The binder, a nanobody, covers a surface of helices and loops where charged and nonpolar side chains mingle, along with part of the C-terminal tail. This surface belongs to the molybdopterin synthase sulfur carrier subunit from Chloroflexota. Every structure and binding outcome here is a computational judgement of a modelled interface, and none is measured.

Target: MVTVYIPAALRKFSGDREKVDLELAGGGSLRRVIDLLEKECPGIKEPLMFEGGIHPSIAVFINDVQAAAGIIEQVPEDATVRLLPAMGGGALQGSAPRRSPREAPAT

Starting binder: QVQLVESGGGSVQAGGSLRLSCAASGYTGSIITMAWFRQAPGKGDERVAVISTRSGYTNYADSVKGRFTISQDNAKNTVYLQMNSLKPEDTALYYCASVSPRSAFGGYENWGQGTQVTVSS

In silico complex, binder last:
Amino acid sequence: MVTVYIPAALRKFSGDREKVDLELAGGGSLRRVIDLLEKECPGIKEPLMFEGGIHPSIAVFINDVQAAAGIIEQVPEDATVRLLPAMGGGALQGSAPRRSPREAPAT
Amino acid sequence: QVQLVESGGGSVQAGGSLRLSCAASGYTGSIITMAWFRQAPGKGDERVAVISTRSGYTNYADSVKGRFTISQDNAKNTVYLQMNSLKPEDTALYYCASVSPRSAFGGYENWGQGTQVTVSS
Repeated sequence: MVTVYIPAALRKFSGDREKVDLELAGGGSLRRVIDLLEKECPGIKEPLMFEGGIHPSIAVFINDVQAAAGIIEQVPEDATVRLLPAMGGGALQGSAPRRSPREAPAT
Repeated sequence: QVQLVESGGGSVQAGGSLRLSCAASGYTGSIITMAWFRQAPGKGDERVAVISTRSGYTNYADSVKGRFTISQDNAKNTVYLQMNSLKPEDTALYYCASVSPRSAFGGYENWGQGTQVTVSS
């Protein structure tokens, strides 16, 4: 099982889970991990990707080592994957609270 | 602006079924995710079901797996929540929400006003 830690800004896709476990039999590419993540967290793939690669605002760590090869990076079957803000980018720091229907704009 | 309108709520006996609809209108172009939430009395919001309009994948809260099914009709910009084997614990205000690419790193961008579901024992 690969464990993926979800940054706060994307937890709307994980249902507020800080981490998810994905079945990656025999290991595989980071691309495969992202596809499995999309299956578990519908909608999360699009913000993680930019022009066929990892979105530049996101740093990916596999077992504490930053992934340098992008989506082709190999991920061991039992890895810990962390998706973190790149270069301290504030864009991923602020998770907005979920809004209730009472906060919808007036019609 | 996107507007979301829920319908299909009501009262039902335990064991019964209801089908909720969430119709999206206005500027719906790039919606990537639609989700159903519920708010039960004295409890916080719970995301009960979600669907990616891109991949078609779905996910469910553990409390509703096997009983609820989310689906979409792309031609009508509408998602549905089929709720079977309803329990009194499912009593809540049910509302839908959407995400577009511009709000993917923030909260759900649009919210409906909700439809009440009441399940009596």

Residues are numbered sequentially along each chain, without an antibody numbering scheme. Each round makes swaps in the binder and is compared with the parent sequence, the best design up to that point.

Problem 1. Is S103R+F105M expected to enhance or reduce affinity?

Solution. It is expected to reduce it greatly. In the parent's CDR3, S103 grazes target K12, while F105 rests against target L10, P47 and L92. The variant has no reliable pose. A flexible methionine may fill that nonpolar site less well than a flat ring, though the bulky arginine could also be responsible.

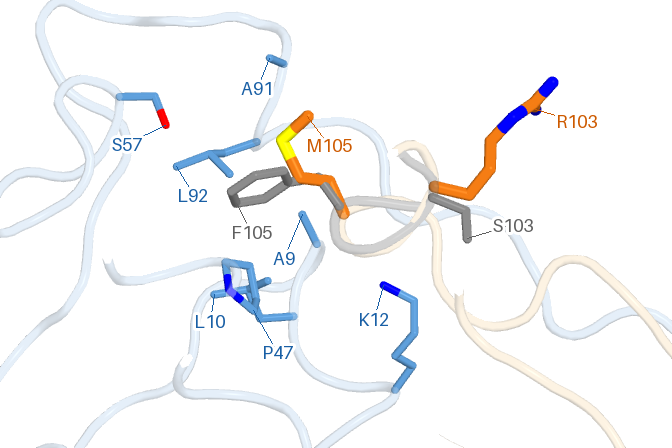
F105M and S103R are overlaid on the parent's pose near target L10, K12, P47 and L92, with old side chains gray, new ones orange and target residues blue. The close-ups each come from a single predicted structure, whose polar contacts are dashed; a bond that most other predictions lack is treated as absent in the text.

Problem 2. Characterise the predicted binding outcome of T33V+T58S.

Solution. Predicted binding improves. In CDR1, T33 only brushes target F13, P42 and G43, whereas valine packs against F13. Trading a hydroxyl for a methyl plausibly suits this aromatic neighbour. CDR2 position 58 stays marginal to target K39 and P42, and binder F105 gains contact with target A9. Neither swap is tested alone, and both carry forward.

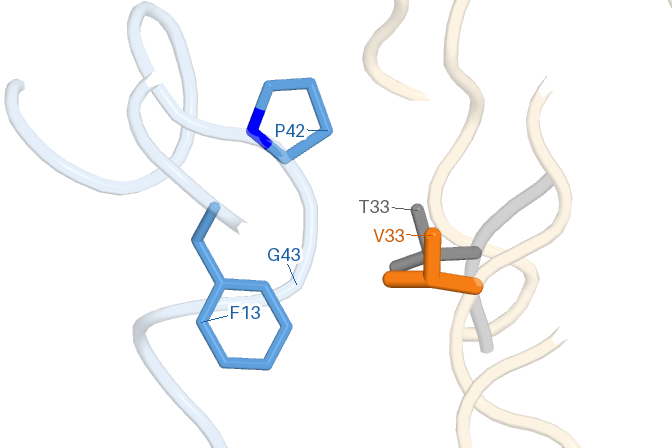
T33V is shown with target F13, P42 and G43.

Problem 3. Consider P101R+E109A. Does it raise, lower or preserve predicted binding?

Solution. It roughly preserves it. CDR3's P101 hardly reaches target E46, while arginine lies against it and forms a salt bridge. Position 109 has no steady contact either way, and binder S103 loses a backbone hydrogen bond to target K12. Gain and loss may cancel, and the parent sequence stays.

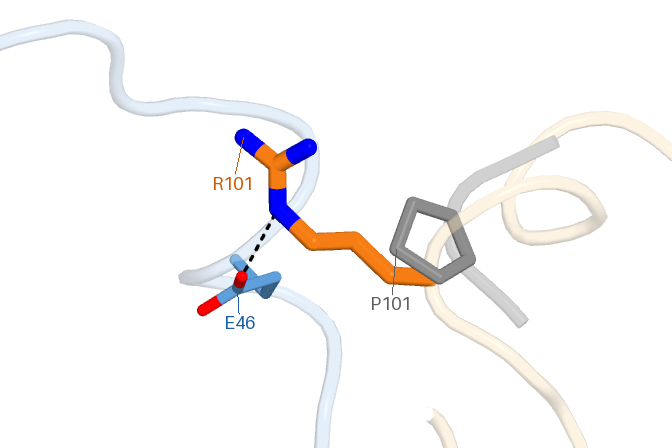
P101R is shown with target E46.

Problem 4. Does M34I+P101R leave the binder modelled as binding better or worse than the parent sequence?

Solution. Better. R101 again bridges to target E46, and binder S103 again loses its bond to target K12. CDR1 position 34 makes no steady target contact as either residue, so the contacts do not explain the difference from round 3. Isoleucine may help internally, or E109A may have masked a benefit. Both swaps carry forward.

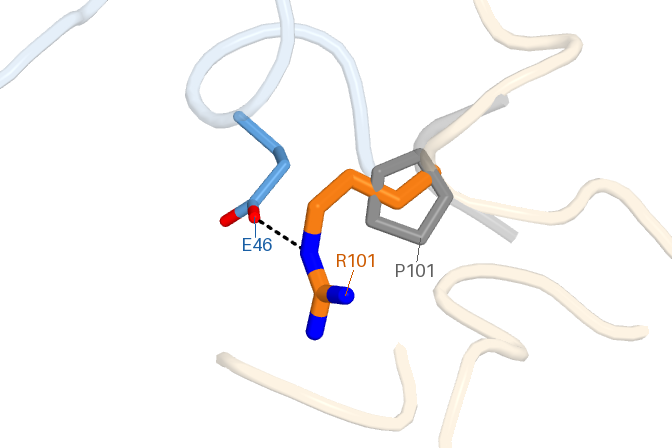
P101R is drawn beside target E46.

Problem 5. Hypothetically, would Y57W+G107D make predicted binding worse or better?

Solution. Much worse. CDR2's Y57 lies across target E38, K39 and P42, and CDR3's G107 skims target K12 and P97. No dependable pose emerges. The larger indole may fit poorly, or aspartate may restrict a loop that relies on glycine's flexibility.

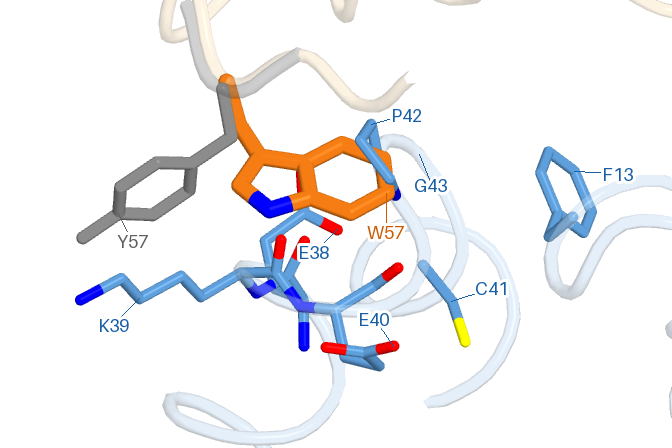
Y57W is overlaid on the parent's pose by target E38, K39 and P42.

Problem 6. Is N59H+F105G predicted to weaken or strengthen the binder's grip?

Solution. It is predicted to weaken it sharply. CDR2's N59 hydrogen-bonds to the backbone of target E40 and touches P42, and histidine still engages both residues. Glycine, however, gives up F105's packing against target A9, L10, P47, I58 and L92 for glancing contacts. Binder Y108 gains a bond to the target K12 backbone, while binder W111 leaves target R99. The missing ring is the likelier cause.

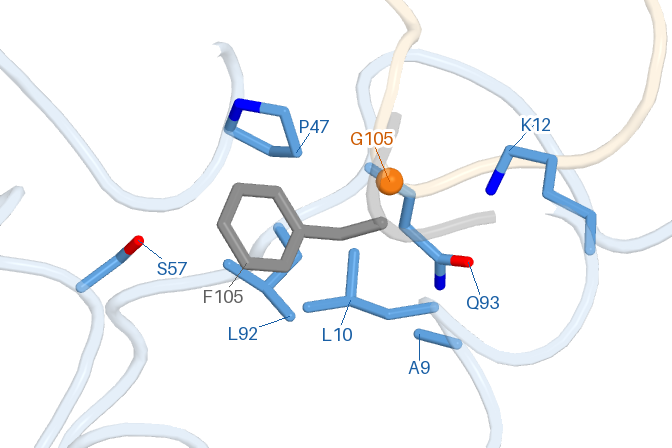
F105G is shown with target A9, L10, P47 and L92.

Problem 7. Should I32V+F105N be expected to enhance or reduce affinity?

Solution. A large reduction is expected. CDR1's I32 sits against target F13 and E46, and valine offers less surface to reach them. Asparagine replaces the F105 ring with a small polar amide, probably a poor match for nonpolar surroundings. The variant cannot be placed with confidence.

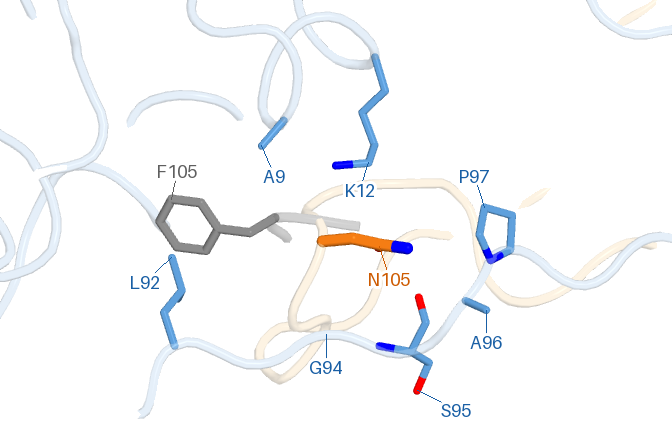
F105N is overlaid on the parent's pose near target A9, K12 and L92.

Problem 8. How does A104N+F105E affect modelled binding?

Solution. Modelled binding is severely impaired. Binder A104 nestles against target F13 and P47, and its backbone hydrogen-bonds to target K12. No trustworthy pose remains. Both swaps put polar groups where nonpolar ones lay, and burying glutamate's charge would probably be especially costly.

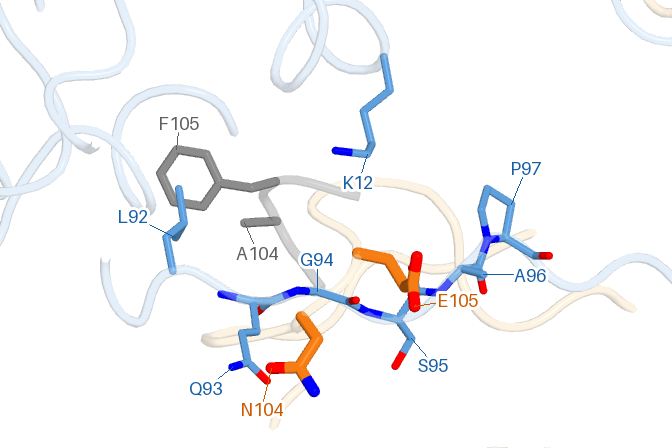
F105E and A104N are overlaid on the parent's pose near target K12, L92 and Q93.

Problem 9. Consider R54E+R101Y. Does predicted binding rise, fall or hold?

Solution. It falls steeply. CDR2's R54 lies at the fringe of target E46, and glutamate brings a like charge close to it. Tyrosine loses R101's salt bridge and scarcely meets E46, and the pose shifts. Together the swaps suggest that this acidic spot prefers positive neighbours.

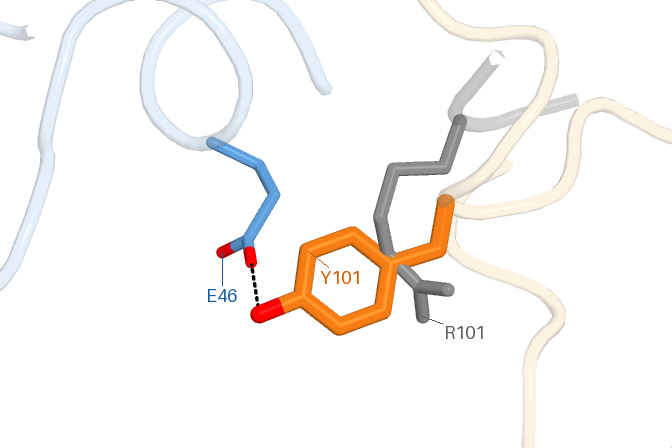
R101Y is shown with target E46.

Problem 10. Is S103T+G106L predicted to bind better or worse than the parent sequence?

Solution. Worse. The backbone of CDR3's G106 hydrogen-bonds to target K12, whereas leucine merely brushes target K12 and A96. Threonine loses S103's faint contact with K12. Binder Y95 gains contact with target P101, apparently too little to compensate. Glycine may be what lets the backbone approach closely enough to bond.

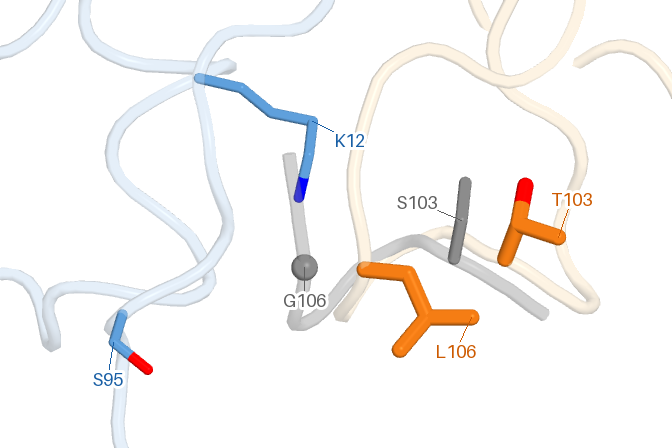
G106L and S103T are shown with target K12 and S95.

Problem 11. Would N59Q+E109D make modelled binding worse or better?

Solution. Worse. Glutamine still touches target P42 and leans on E40, but its hydrogen bond goes to the backbone of target K39 instead of E40. Shortening binder E109 removes a slight contact with target R98. The amide's reach may matter, although these small changes do not identify the cause.

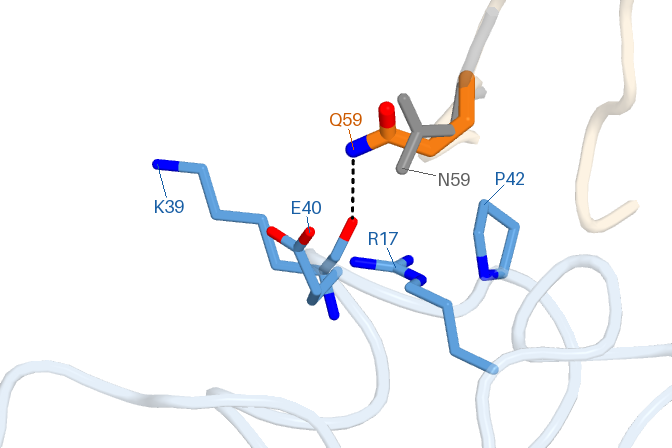
N59Q is shown with target R17, K39, E40 and P42.

Problem 12. Does F105L+G107E weaken or strengthen the predicted grip?

Solution. It weakens it. Leucine retains contact with target L10 and P47 but gives up the ring's packing on A9, I58 and L92. E107 now lies against target R98. The decline is milder than in the earlier rounds that replace F105, perhaps because leucine partly fills the site or glutamate offsets some loss.

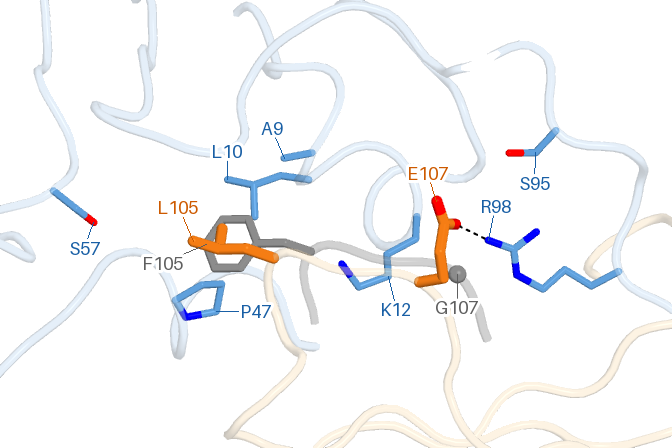
F105L and G107E are shown with target L10, K12, P47 and R98.

Problem 13. Is S52L+F105N expected to be affinity-enhancing or affinity-reducing?

Solution. It is expected to be strongly reducing. CDR2's S52 hydrogen-bonds to target E38 and sits against P42, and leucine's side chain cannot form that bond. As in round 7, a variant carrying F105N has no credible pose, so leucine's share of the decline is unknown.

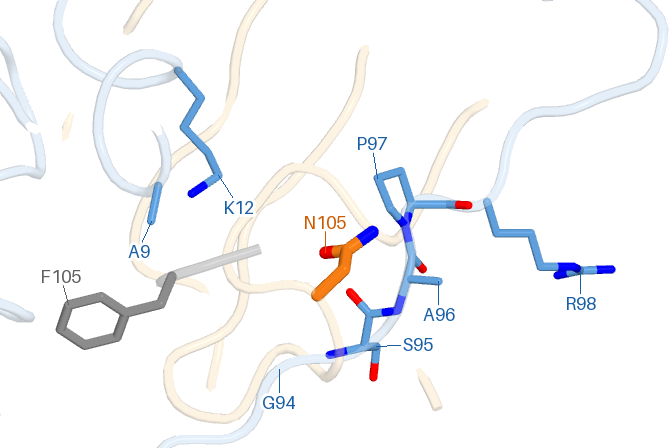
F105N is overlaid on the parent's pose near target A9, K12 and P97.

Problem 14. Characterise the computed binding outcome of V50F+G107M.

Solution. Computed binding is greatly impaired. CDR2's V50 meets target P42, and binder G107 passes lightly by target K12 and P97. Both swaps add bulk, and the pose becomes uncertain. Position 107 holds a glutamate in round 12 with the pose still defined, so crowding at position 50 is a reasonable suspicion.

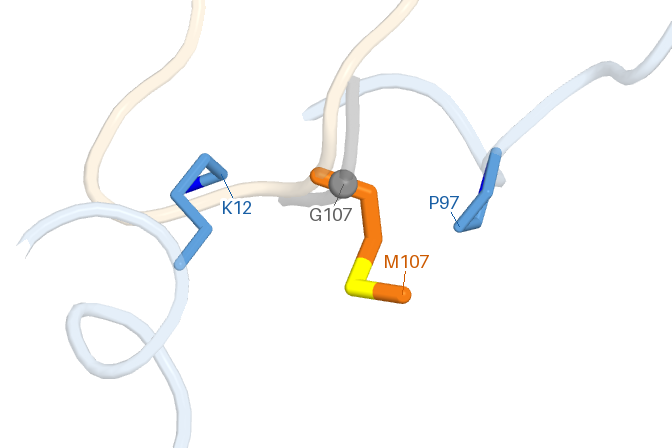
G107M is overlaid on the parent's pose beside target K12 and P97.

Problem 15. Consider S52N+N59Y. Does it raise, lower or preserve predicted binding?

Solution. It lowers it drastically. Binder S52 and N59 both touch target P42 while bonding to target E38 and the E40 backbone, respectively. The variant finds no convincing pose. Both replacements can hydrogen-bond, but their greater size may misplace the polar groups.

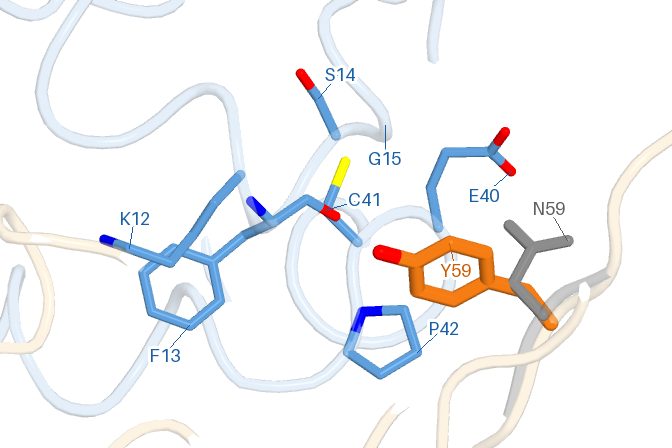
N59Y is overlaid on the parent's pose near target F13, E40 and P42.

Problem 16. Does V50L+R102F leave predicted binding better or worse than the parent sequence's?

Solution. Far worse. Leucine keeps V50's contact with target P42. In CDR3, R102 only grazes target Q93, and phenylalanine makes no steady contact. Neighbouring binder R101 loses its salt bridge to target E46, suggesting that one or both swaps disturb how the loop sits.

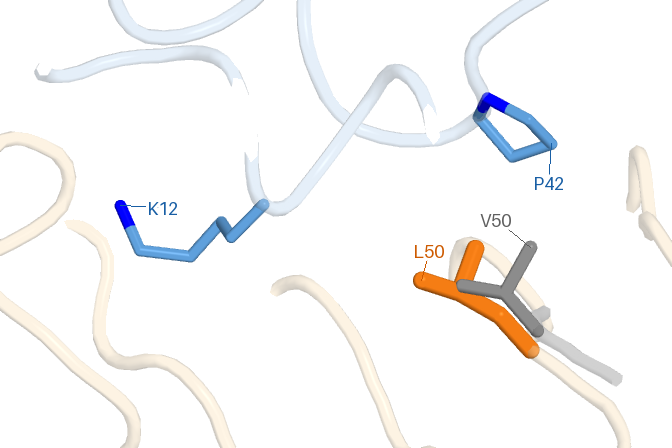
V50L is shown with target K12 and P42.

Problem 17. Hypothetically, would S52A+F105V make modelled binding worse or better?

Solution. Much worse. Alanine stays against target P42 but lacks the hydroxyl that bonds to E38. Valine meets target A91 and L92, abandoning A9, L10, P47 and I58, and binder W111 loses target R99. Either the missing bond or the underfilled site could account for the decline.

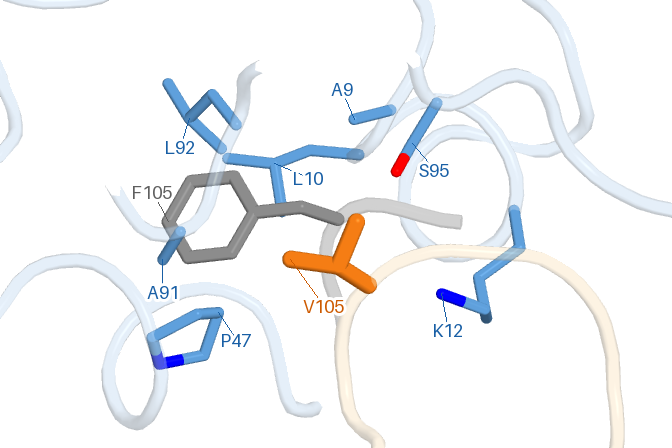
F105V is shown with target A9, L10, P47, A91 and L92.

The best design overall comes from round 4 and carries T33V+M34I+T58S+P101R. It is predicted to bind far better than the starting binder, with moderate confidence in the modelled interface.

Final binder: QVQLVESGGGSVQAGGSLRLSCAASGYTGSIIVIAWFRQAPGKGDERVAVISTRSGYSNYADSVKGRFTISQDNAKNTVYLQMNSLKPEDTALYYCASVSRRSAFGGYENWGQGTQVTVSS

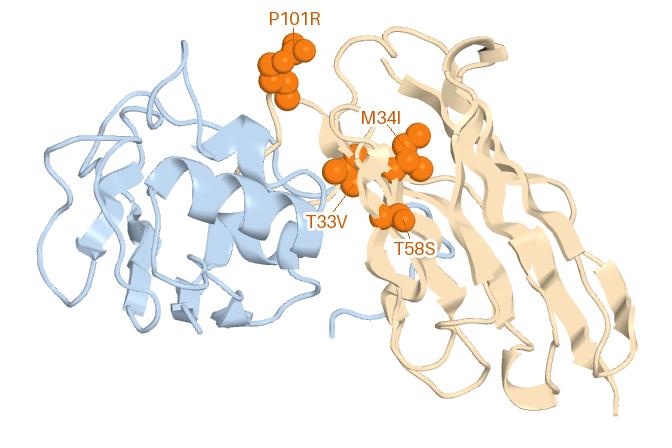
The whole final complex shows the target in pale blue, the binder in pale orange and the side chains that differ from the start as orange spheres.

Because every round pairs two swaps, preferences at single positions remain inferences. The predictions most consistently favor phenylalanine at binder position 105, against target A9, L10, P47, I58 and L92. Every variant with a smaller, aliphatic or polar residue there fares worse. Beside it, they favor keeping binder A104 and G106 small, with their backbones bonded to target K12, and placing nonpolar I32 and V33 against target F13.

Around target E38 to P42, the predictions favor compact V50, the short hydrogen-bonding side chains of S52 and N59, and the ring of Y57. Near target E46 they favor positive charge, with binder R101 supplying the salt bridge and R54 nearby. They discourage acid beside E46, extra bulk around target P42, and replacing the CDR3 glycines at 106 and 107.